# Redesigning a nanobody against a Mucilaginibacter peptidase domain protein

The target is a Peptidase S24/S26A/S26B/S26C domain-containing protein from Mucilaginibacter.

Target sequence: MVVKVYKRGELHPGRPLAGFWVHAAFESPGTDYEEDRISLDDYVGTHPNAIYYARVVGDCMEYSGIEDSDLLVVDKSLKPVNGDVIIGVLNDSHLLACYIEFEGKRYLMPDNPKYAPHLINEYDRFTIEGVVPHSVLNQRRQNNVRVNRLQQLLRIVRTSLSA

Starting nanobody, numbered sequentially along the chain: QVQLVESGGGLAQAGGSLRLSCAASGRTVSLYNMAWFRQPPGKEREFVAAGFRGLDSTYYADSVKGRFTISRDNAKNTVYLQMNSLKPEDTAVYYCAAIPPLRKYSVRDAAYWGQGTQVTVSS

The predicted pose of the binder on its target:
């Protein structure tokens, strides 16, 4: 459960935000929306000195939809609350986990039942380096798995239509 | 430095029960997430059960869920595996393992292992 940490680079100008919504199925464009610009730097945080990035290693946060090699936005200005995904340092090691408060105790919990939780105790040297409000998944990395799954669905549909 | 010693293995009939014990040195049971693994004949070591440190939560492999129960006694620094409704496919060497916090319940991520205890289940 290891991350690589990156500093935020220089901010970029915004890019056009589409004036229409994309539906799960095809739909004709409706009325034009007022177009505006969006910058991912502004979308994920407004305090440039408080934002940095981390790269996920492993699958410890799989149930939160965070996969190996995903990019995390880490915000040092946010106060951690129960249920936050955080980047921390525990006894000199960086970690990625859920911060959980339960029955008066504090836990660091991977969001994957195959990983052991940690009860924070008085002997731990623990610092929260930031809260993770956003993650970025590279959809093209999923292509082989997606194609295999969808081709299997097509085989099922073809068989049903032939019956 | 950390020593784990399994006991309680032996021969059982199908449908019977056995209780395995894992005695740990020091305060291992209170400091680590303790787990049981097993190695069936001719197969690789596989996960069986884990108990979360400081929680009553447990996690079981599908093949043993409902039949096996992991428990602990912090005063004796000992972890138990109660095995009920035993089947011949439960025949294996059973290993106790200490898993560091935030690590995977896997052979690769276990920090310490016991020597193992043989369980044989006959038809």
């Amino acid at each position: 459960m290891v991350v690589k940490v990156y500093k935020r680079g220089e901010l970029h100008p915004g890019r056009p935000l589409a004036g229409f919504w994309v539906h799960a199925a095809f739909e004709s464009p409706g009325t034009d929306y007022e177009e505006d610009r969006i910058s991912l730097d502004d979308y994920v945080g407004t305090h440039p000195n408080a934002i940095y990035y981390a790269r996920v290693v492993g699958d410890c946060m799989e149930y939160s939809g965070i996969e190996d090699s995903d990019l995390l936005v880490v915000d040092k200005s946010l106060k951690p609350v129960n249920g936050d995904v955080i980047i921390g340092v525990l006894n000199d090691s960086h970690l990625l986990a859920c911060y959980i408060e339960f029955e008066g105790k504090r836990y660091l919990m991977p969001d994957n039942p195959k990983y052991a939780p940690h009860l924070i105790n008085e002997y731990d040297r623990f610092t929260i380096e930031g809260v993770v409000p956003h993650s970025v998944l590279n959809q093209r990395r999923q292509n082989n798995v997606r194609v295999n799954r969808l081709q299997q669905l097509l085989r099922i549909v073809r068989t049903s239509l032939s019956a | 430095q950390v020593q784990l010693v399994e006991s309680g293995g032996g021969l059982a009939q199908a449908g019977g029960s056995l209780r395995l014990s894992c005695a740990a040195s020091g305060r291992t049971v209170s400091l680590y997430n303790m787990a049981w693994f097993r190695q069936p004949p001719g197969k690789e070591r596989e996960f069986v059960a884990a108990g979360f440190r400081g929680l009553d939560s447990t996690y079981y492999a599908d093949s043993v869920k409902g039949r096996f129960t992991i428990s602990r006694d912090n005063a004796k620094n000992t972890v138990y595996l109660q095995m009920n409704s035993l089947k011949p496919e439960d025949t294996a060497v059973y290993y106790c393992a200490a898993i560091p916090p935030l690590r995977k319940y896997s052979v690769r991520d276990a920090a310490y292992w016991g020597q193992g205890t043989q369980v044989t289940v006959s038809s």

All structures and outcomes here come from computation, not from experiment.

## Step 1: leucine 102 to lysine, tyrosine 105 to phenylalanine

With these two CDR3 replacements, the nanobody is predicted to bind much worse than the starting design, our reference. Its Leu102 normally nestles against the target's Leu95, Leu108, Pro110 and His118, while Tyr105 lies along target residues Lys114, Tyr115 and Ala116. The variant cannot be placed reliably. A charge in leucine's largely hydrophobic niche is a plausible cause, though losing the tyrosine hydroxyl may also matter.

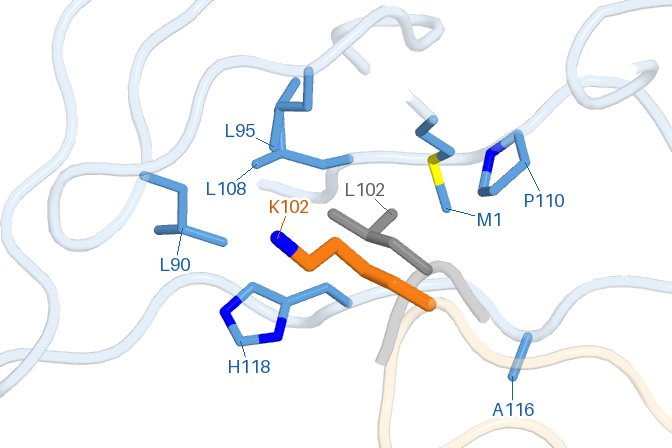
Leucine 102 to lysine near target Leu95, Leu108, Pro110 and His118, with the old side chain gray, the new one orange and target residues blue. Only one of the repeated predictions is pictured each time, with dashes for its possible hydrogen bonds; some don't hold up in repeat predictions, and the text doesn't count them.

## Step 2: leucine 55 to aspartate, lysine 104 to proline

The calculation strongly disfavors this pair. In the reference, CDR2's Leu55 rests on the target's Phe102 and Tyr107, and CDR3's Lys104 forms a salt bridge with the target's Asp59. Aspartate is a poor hydrophobic partner, while proline has no charge and restricts the backbone. Either could explain why no convincing complex emerges.

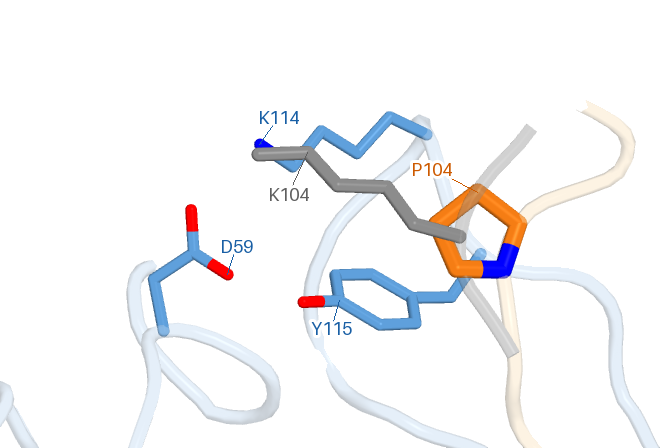
Lysine 104 to proline beside target Asp59, Lys114 and Tyr115.

## Step 3: leucine 102 to valine, tyrosine 105 to isoleucine

This variant is predicted to bind much worse. The original residues make backbone hydrogen bonds to the target, Leu102 with Ala116 and Tyr105 with Lys114. Both replacements branch close to the backbone and reach less far, which may spoil the packing around those bonds, although the new binding geometry is uncertain.

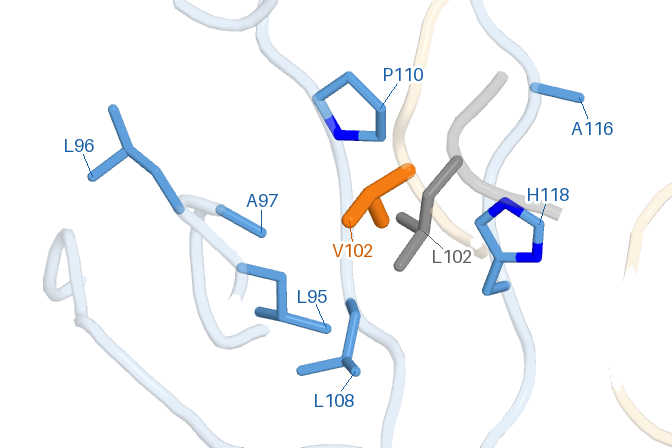
Leucine 102 to valine near target Leu95, Leu108, Pro110 and His118.

## Step 4: arginine 103 to serine

The calculation disfavors this single CDR3 replacement. Arg103 hydrogen-bonds to the target's Ala116 through its backbone, something serine could also do. That contact therefore does not explain why the variant lacks a dependable pose.

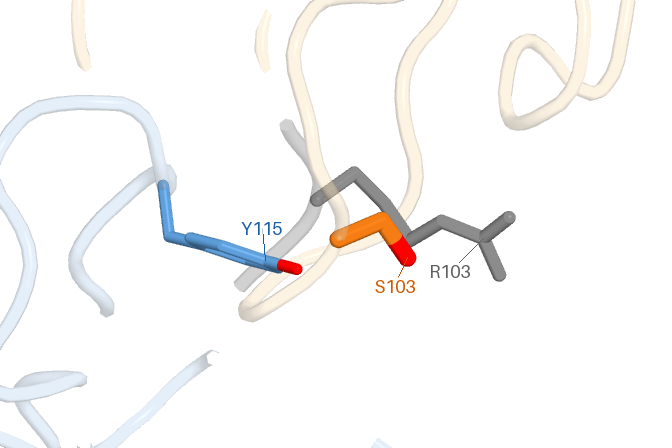
Arginine 103 to serine beside target Tyr115.

## Step 5: phenylalanine 52 to leucine, arginine 53 to asparagine, proline 101 to serine, arginine 103 to leucine

Together, these four are predicted to bind much worse. In CDR2, Phe52 leans on the target's Pro117 and Arg53 grazes its Leu119; in CDR3, Pro101 meets the target's His118. Giving up both an aromatic ring and a rigid proline could loosen the fit, but with no trustworthy placement, no single replacement can be blamed.

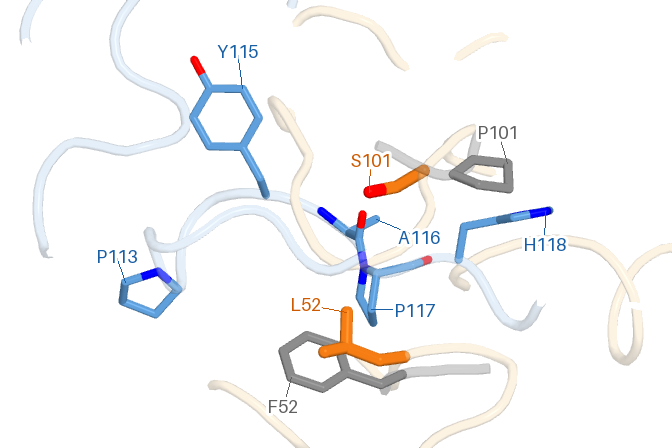
Phenylalanine 52 to leucine and proline 101 to serine, overlaid on the reference pose near target Pro117 and His118.

## Step 6: leucine 102 to isoleucine

Isoleucine here is predicted to bind worse. It matches leucine in size and hydrophobicity, yet the model cannot settle on a complex. Because this replacement stands alone, it suggests that the niche formed by the target's Leu95, Leu108, Pro110 and His118 is sensitive to shape.

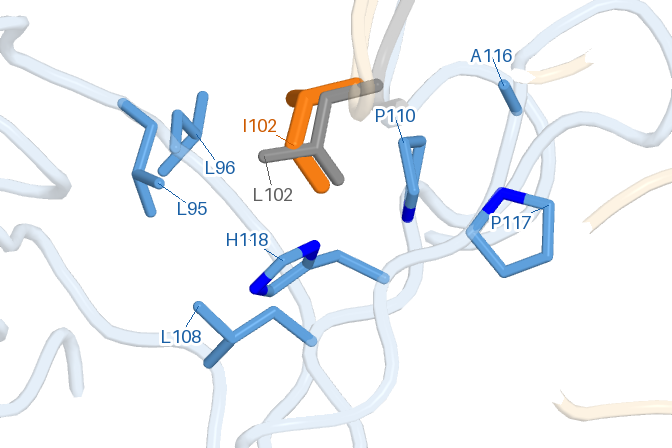
Leucine 102 to isoleucine among target Leu95, Leu108, Pro110 and His118.

## Step 7: glycine 54 to glutamate, arginine 103 to serine

The calculation strongly favors this pair, and both replacements enter the new reference. Gly54 in CDR2 only brushed the target's Tyr107, whereas Glu54 reaches out to pack against its Leu119. Ser103 keeps the backbone bond to the target's Ala116. Since serine alone was disfavored in step 4, glutamate probably drives the gain, though the two may depend on each other.

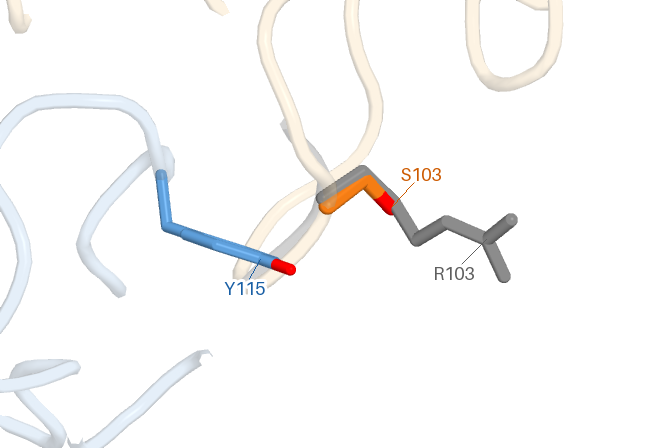
Arginine 103 to serine next to target Tyr115.

## Step 8: glutamate 54 to aspartate

This variant is predicted to bind much worse than the new reference. Aspartate keeps the negative charge but is one methylene shorter, and its complex is poorly defined. Reach seems to matter: like glycine, it may be too short to pack against the target's Leu119.

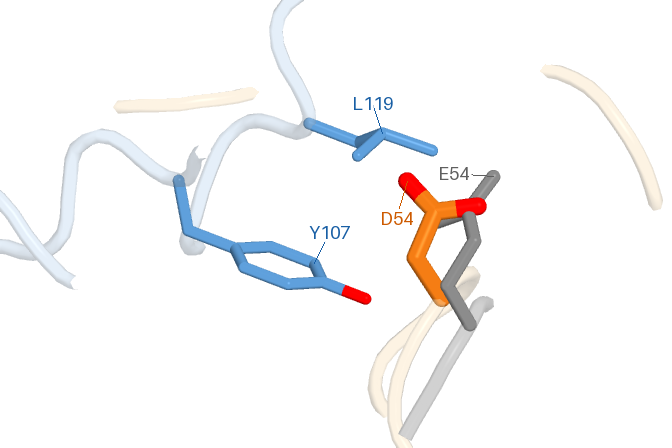
Glutamate 54 to aspartate near target Tyr107 and Leu119.

## Step 9: leucine 55 to valine, tyrosine 59 to aspartate, lysine 104 to arginine, tyrosine 105 to histidine

The combination is heavily disfavored by the calculation. The binder's Tyr59, in CDR2, packs against the target's Pro113 and Lys114, and binder residues Lys104 and Tyr105 also flank that lysine. Shrinking both tyrosines may strip away this packing, even if arginine could still pair with the target's Asp59. No reliable structure is available to check.

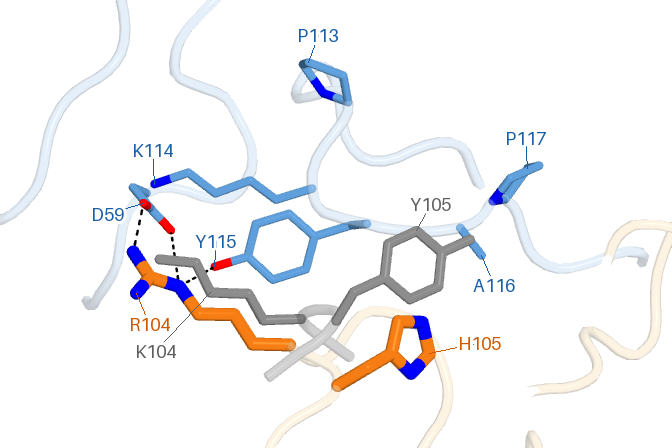
Lysine 104 to arginine and tyrosine 105 to histidine near target Asp59, Lys114 and Tyr115.

## Step 10: asparagine 33 to isoleucine, phenylalanine 52 to valine, proline 101 to arginine, tyrosine 105 to tryptophan

Predicted binding is much worse with these replacements. In the reference, Asn33 in CDR1 touches the target's Ala116, and Phe52 spans its Tyr107 and Pro117. Valine may leave a gap there, while the bulkier arginine and tryptophan may crowd the target loop. The variant's placement remains unresolved.

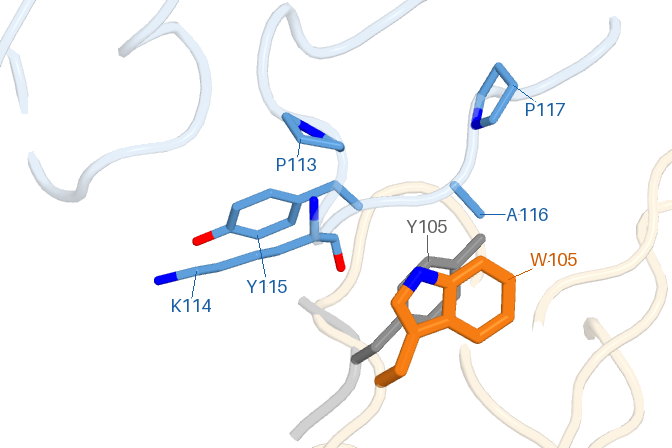
Tyrosine 105 to tryptophan along target Lys114, Tyr115 and Ala116.

## Step 11: phenylalanine 52 to isoleucine, leucine 55 to proline, leucine 102 to arginine, serine 103 to tryptophan

The calculation strongly disfavors this set and finds no credible arrangement. Three of the replacements alter side chains that pack against the target, and the fourth adds bulk beside the backbone bonds to its Ala116. Arginine looks ill suited to Leu102's hydrophobic niche, but its share of the loss is unknown.

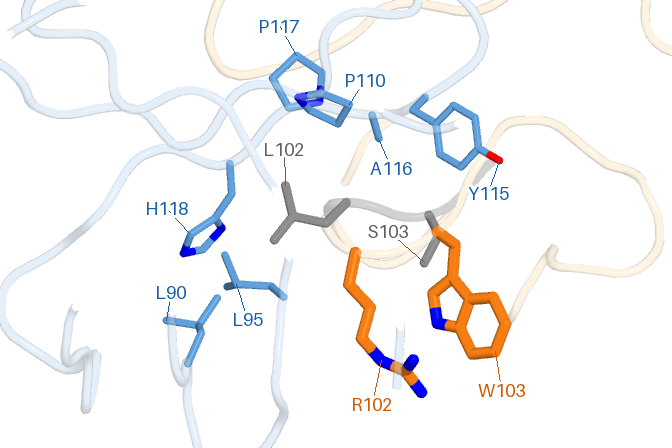
Leucine 102 to arginine and serine 103 to tryptophan, overlaid on the reference pose near target Leu95, Tyr115 and Ala116.

## Step 12: leucine 55 to methionine, tyrosine 105 to methionine

The double methionine variant is predicted to bind much worse. Methionine is hydrophobic but flexible, so it may not reproduce leucine's fit against the target's Phe102 and Tyr107, or tyrosine's broad contact with target residues 114 to 116. Without a firm pose, both explanations are tentative.

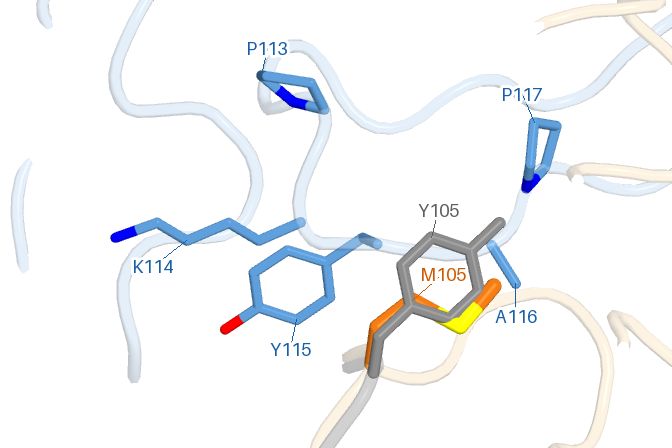
Tyrosine 105 to methionine, overlaid on the reference pose beside target Lys114, Tyr115 and Ala116.

## Step 13: serine 57 to valine

Valine at this CDR2 position is predicted to bind better and joins the reference. Neither residue touches the target consistently, so contacts do not explain the gain. Valine might steady the local backbone.

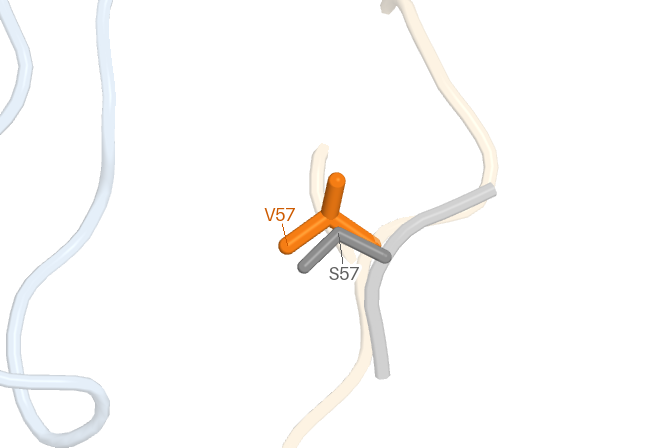
Serine 57 to valine, with no target residue close enough to show.

## Step 14: asparagine 33 to serine, aspartate 109 to asparagine

Predicted binding is essentially unchanged, and neither replacement is kept. Asn33 packed on the target's Ala116 and hydrogen-bonded to the backbone of its Pro117; the shorter serine only skims them. Position 109 in CDR3 makes no lasting contact either way. Meanwhile, the binder's Glu54 gains a salt bridge with the target's Lys105, perhaps offsetting the loss.

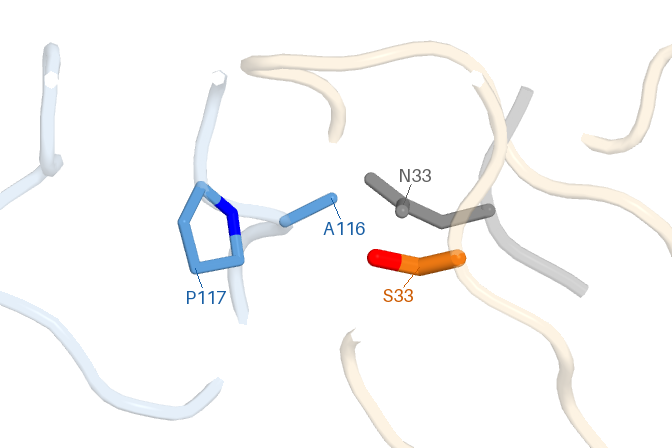
Asparagine 33 to serine beside target Ala116 and Pro117.

## Step 15: leucine 31 to isoleucine, asparagine 33 to serine, aspartate 56 to glycine, serine 106 to threonine

This set is favored by the calculation, and all four replacements are kept. In CDR1, Ile31 newly brushes the target's Asn121, and Ser33 again makes only light contact. Positions 56 and 106 have no persistent target contact before or after.

The larger change is in CDR2. Glu54 leaves the target's Leu119, forms a salt bridge with its Lys105, and both packs against and hydrogen-bonds to its Tyr107. The binder's Leu55 gives up its packing. Glycine's flexibility may permit this shift, but no replacement can take sole credit.

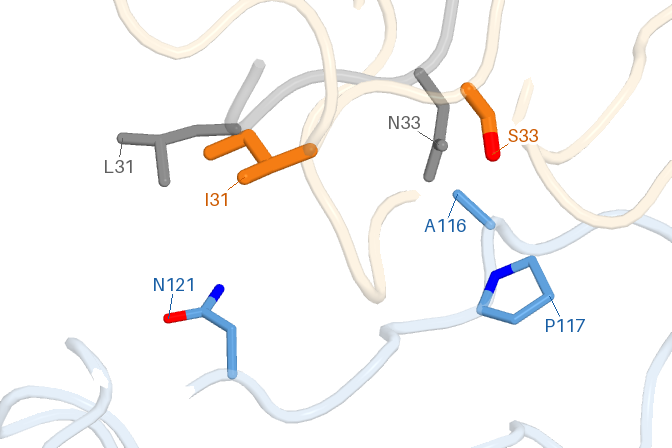
Leucine 31 to isoleucine and asparagine 33 to serine near target Ala116, Pro117 and Asn121.

## What this target wants

The best design combines steps 7, 13 and 15. It has a confidently modelled interface and is predicted to bind much better than the start.

Final sequence: QVQLVESGGGLAQAGGSLRLSCAASGRTVSIYSMAWFRQPPGKEREFVAAGFRELGVTYYADSVKGRFTISRDNAKNTVYLQMNSLKPEDTAVYYCAAIPPLSKYTVRDAAYWGQGTQVTVSS

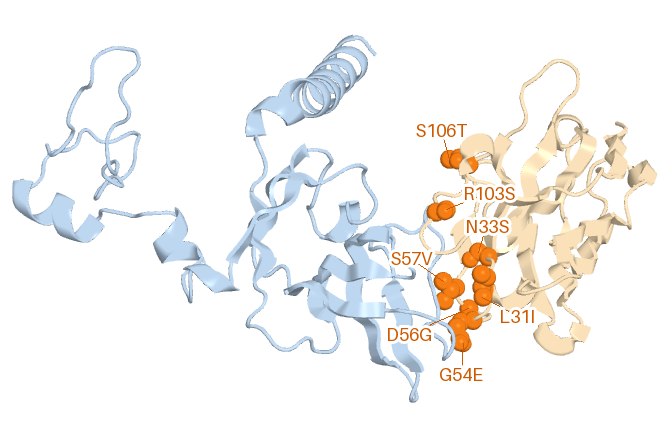
The final complex, with the target pale blue, the binder pale orange and side chains that differ from the start as orange spheres.

The predictions favor a CDR3 whose backbone bonds to the target's Lys114 and Ala116. They favor leucine at binder position 102 for the hydrophobic niche, where even isoleucine falls short. The design also retains Pro101 against the target's His118, Lys104 paired with its Asp59, and Tyr105 along its loop, although these were only ever changed alongside other residues.

In CDR2, the calculations favor a long acidic side chain at 54, able to reach the target's Lys105 and Tyr107, and valine at 57. The aromatic rings of Phe52 and Tyr59 remain, covering the target's Pro117 and Lys114 and their neighbors. Small side chains at binder positions 33 and 103 are tolerated in the right company.

On these predictions, avoid shortening Glu54, reshaping or charging Leu102, and replacing several packing residues at once.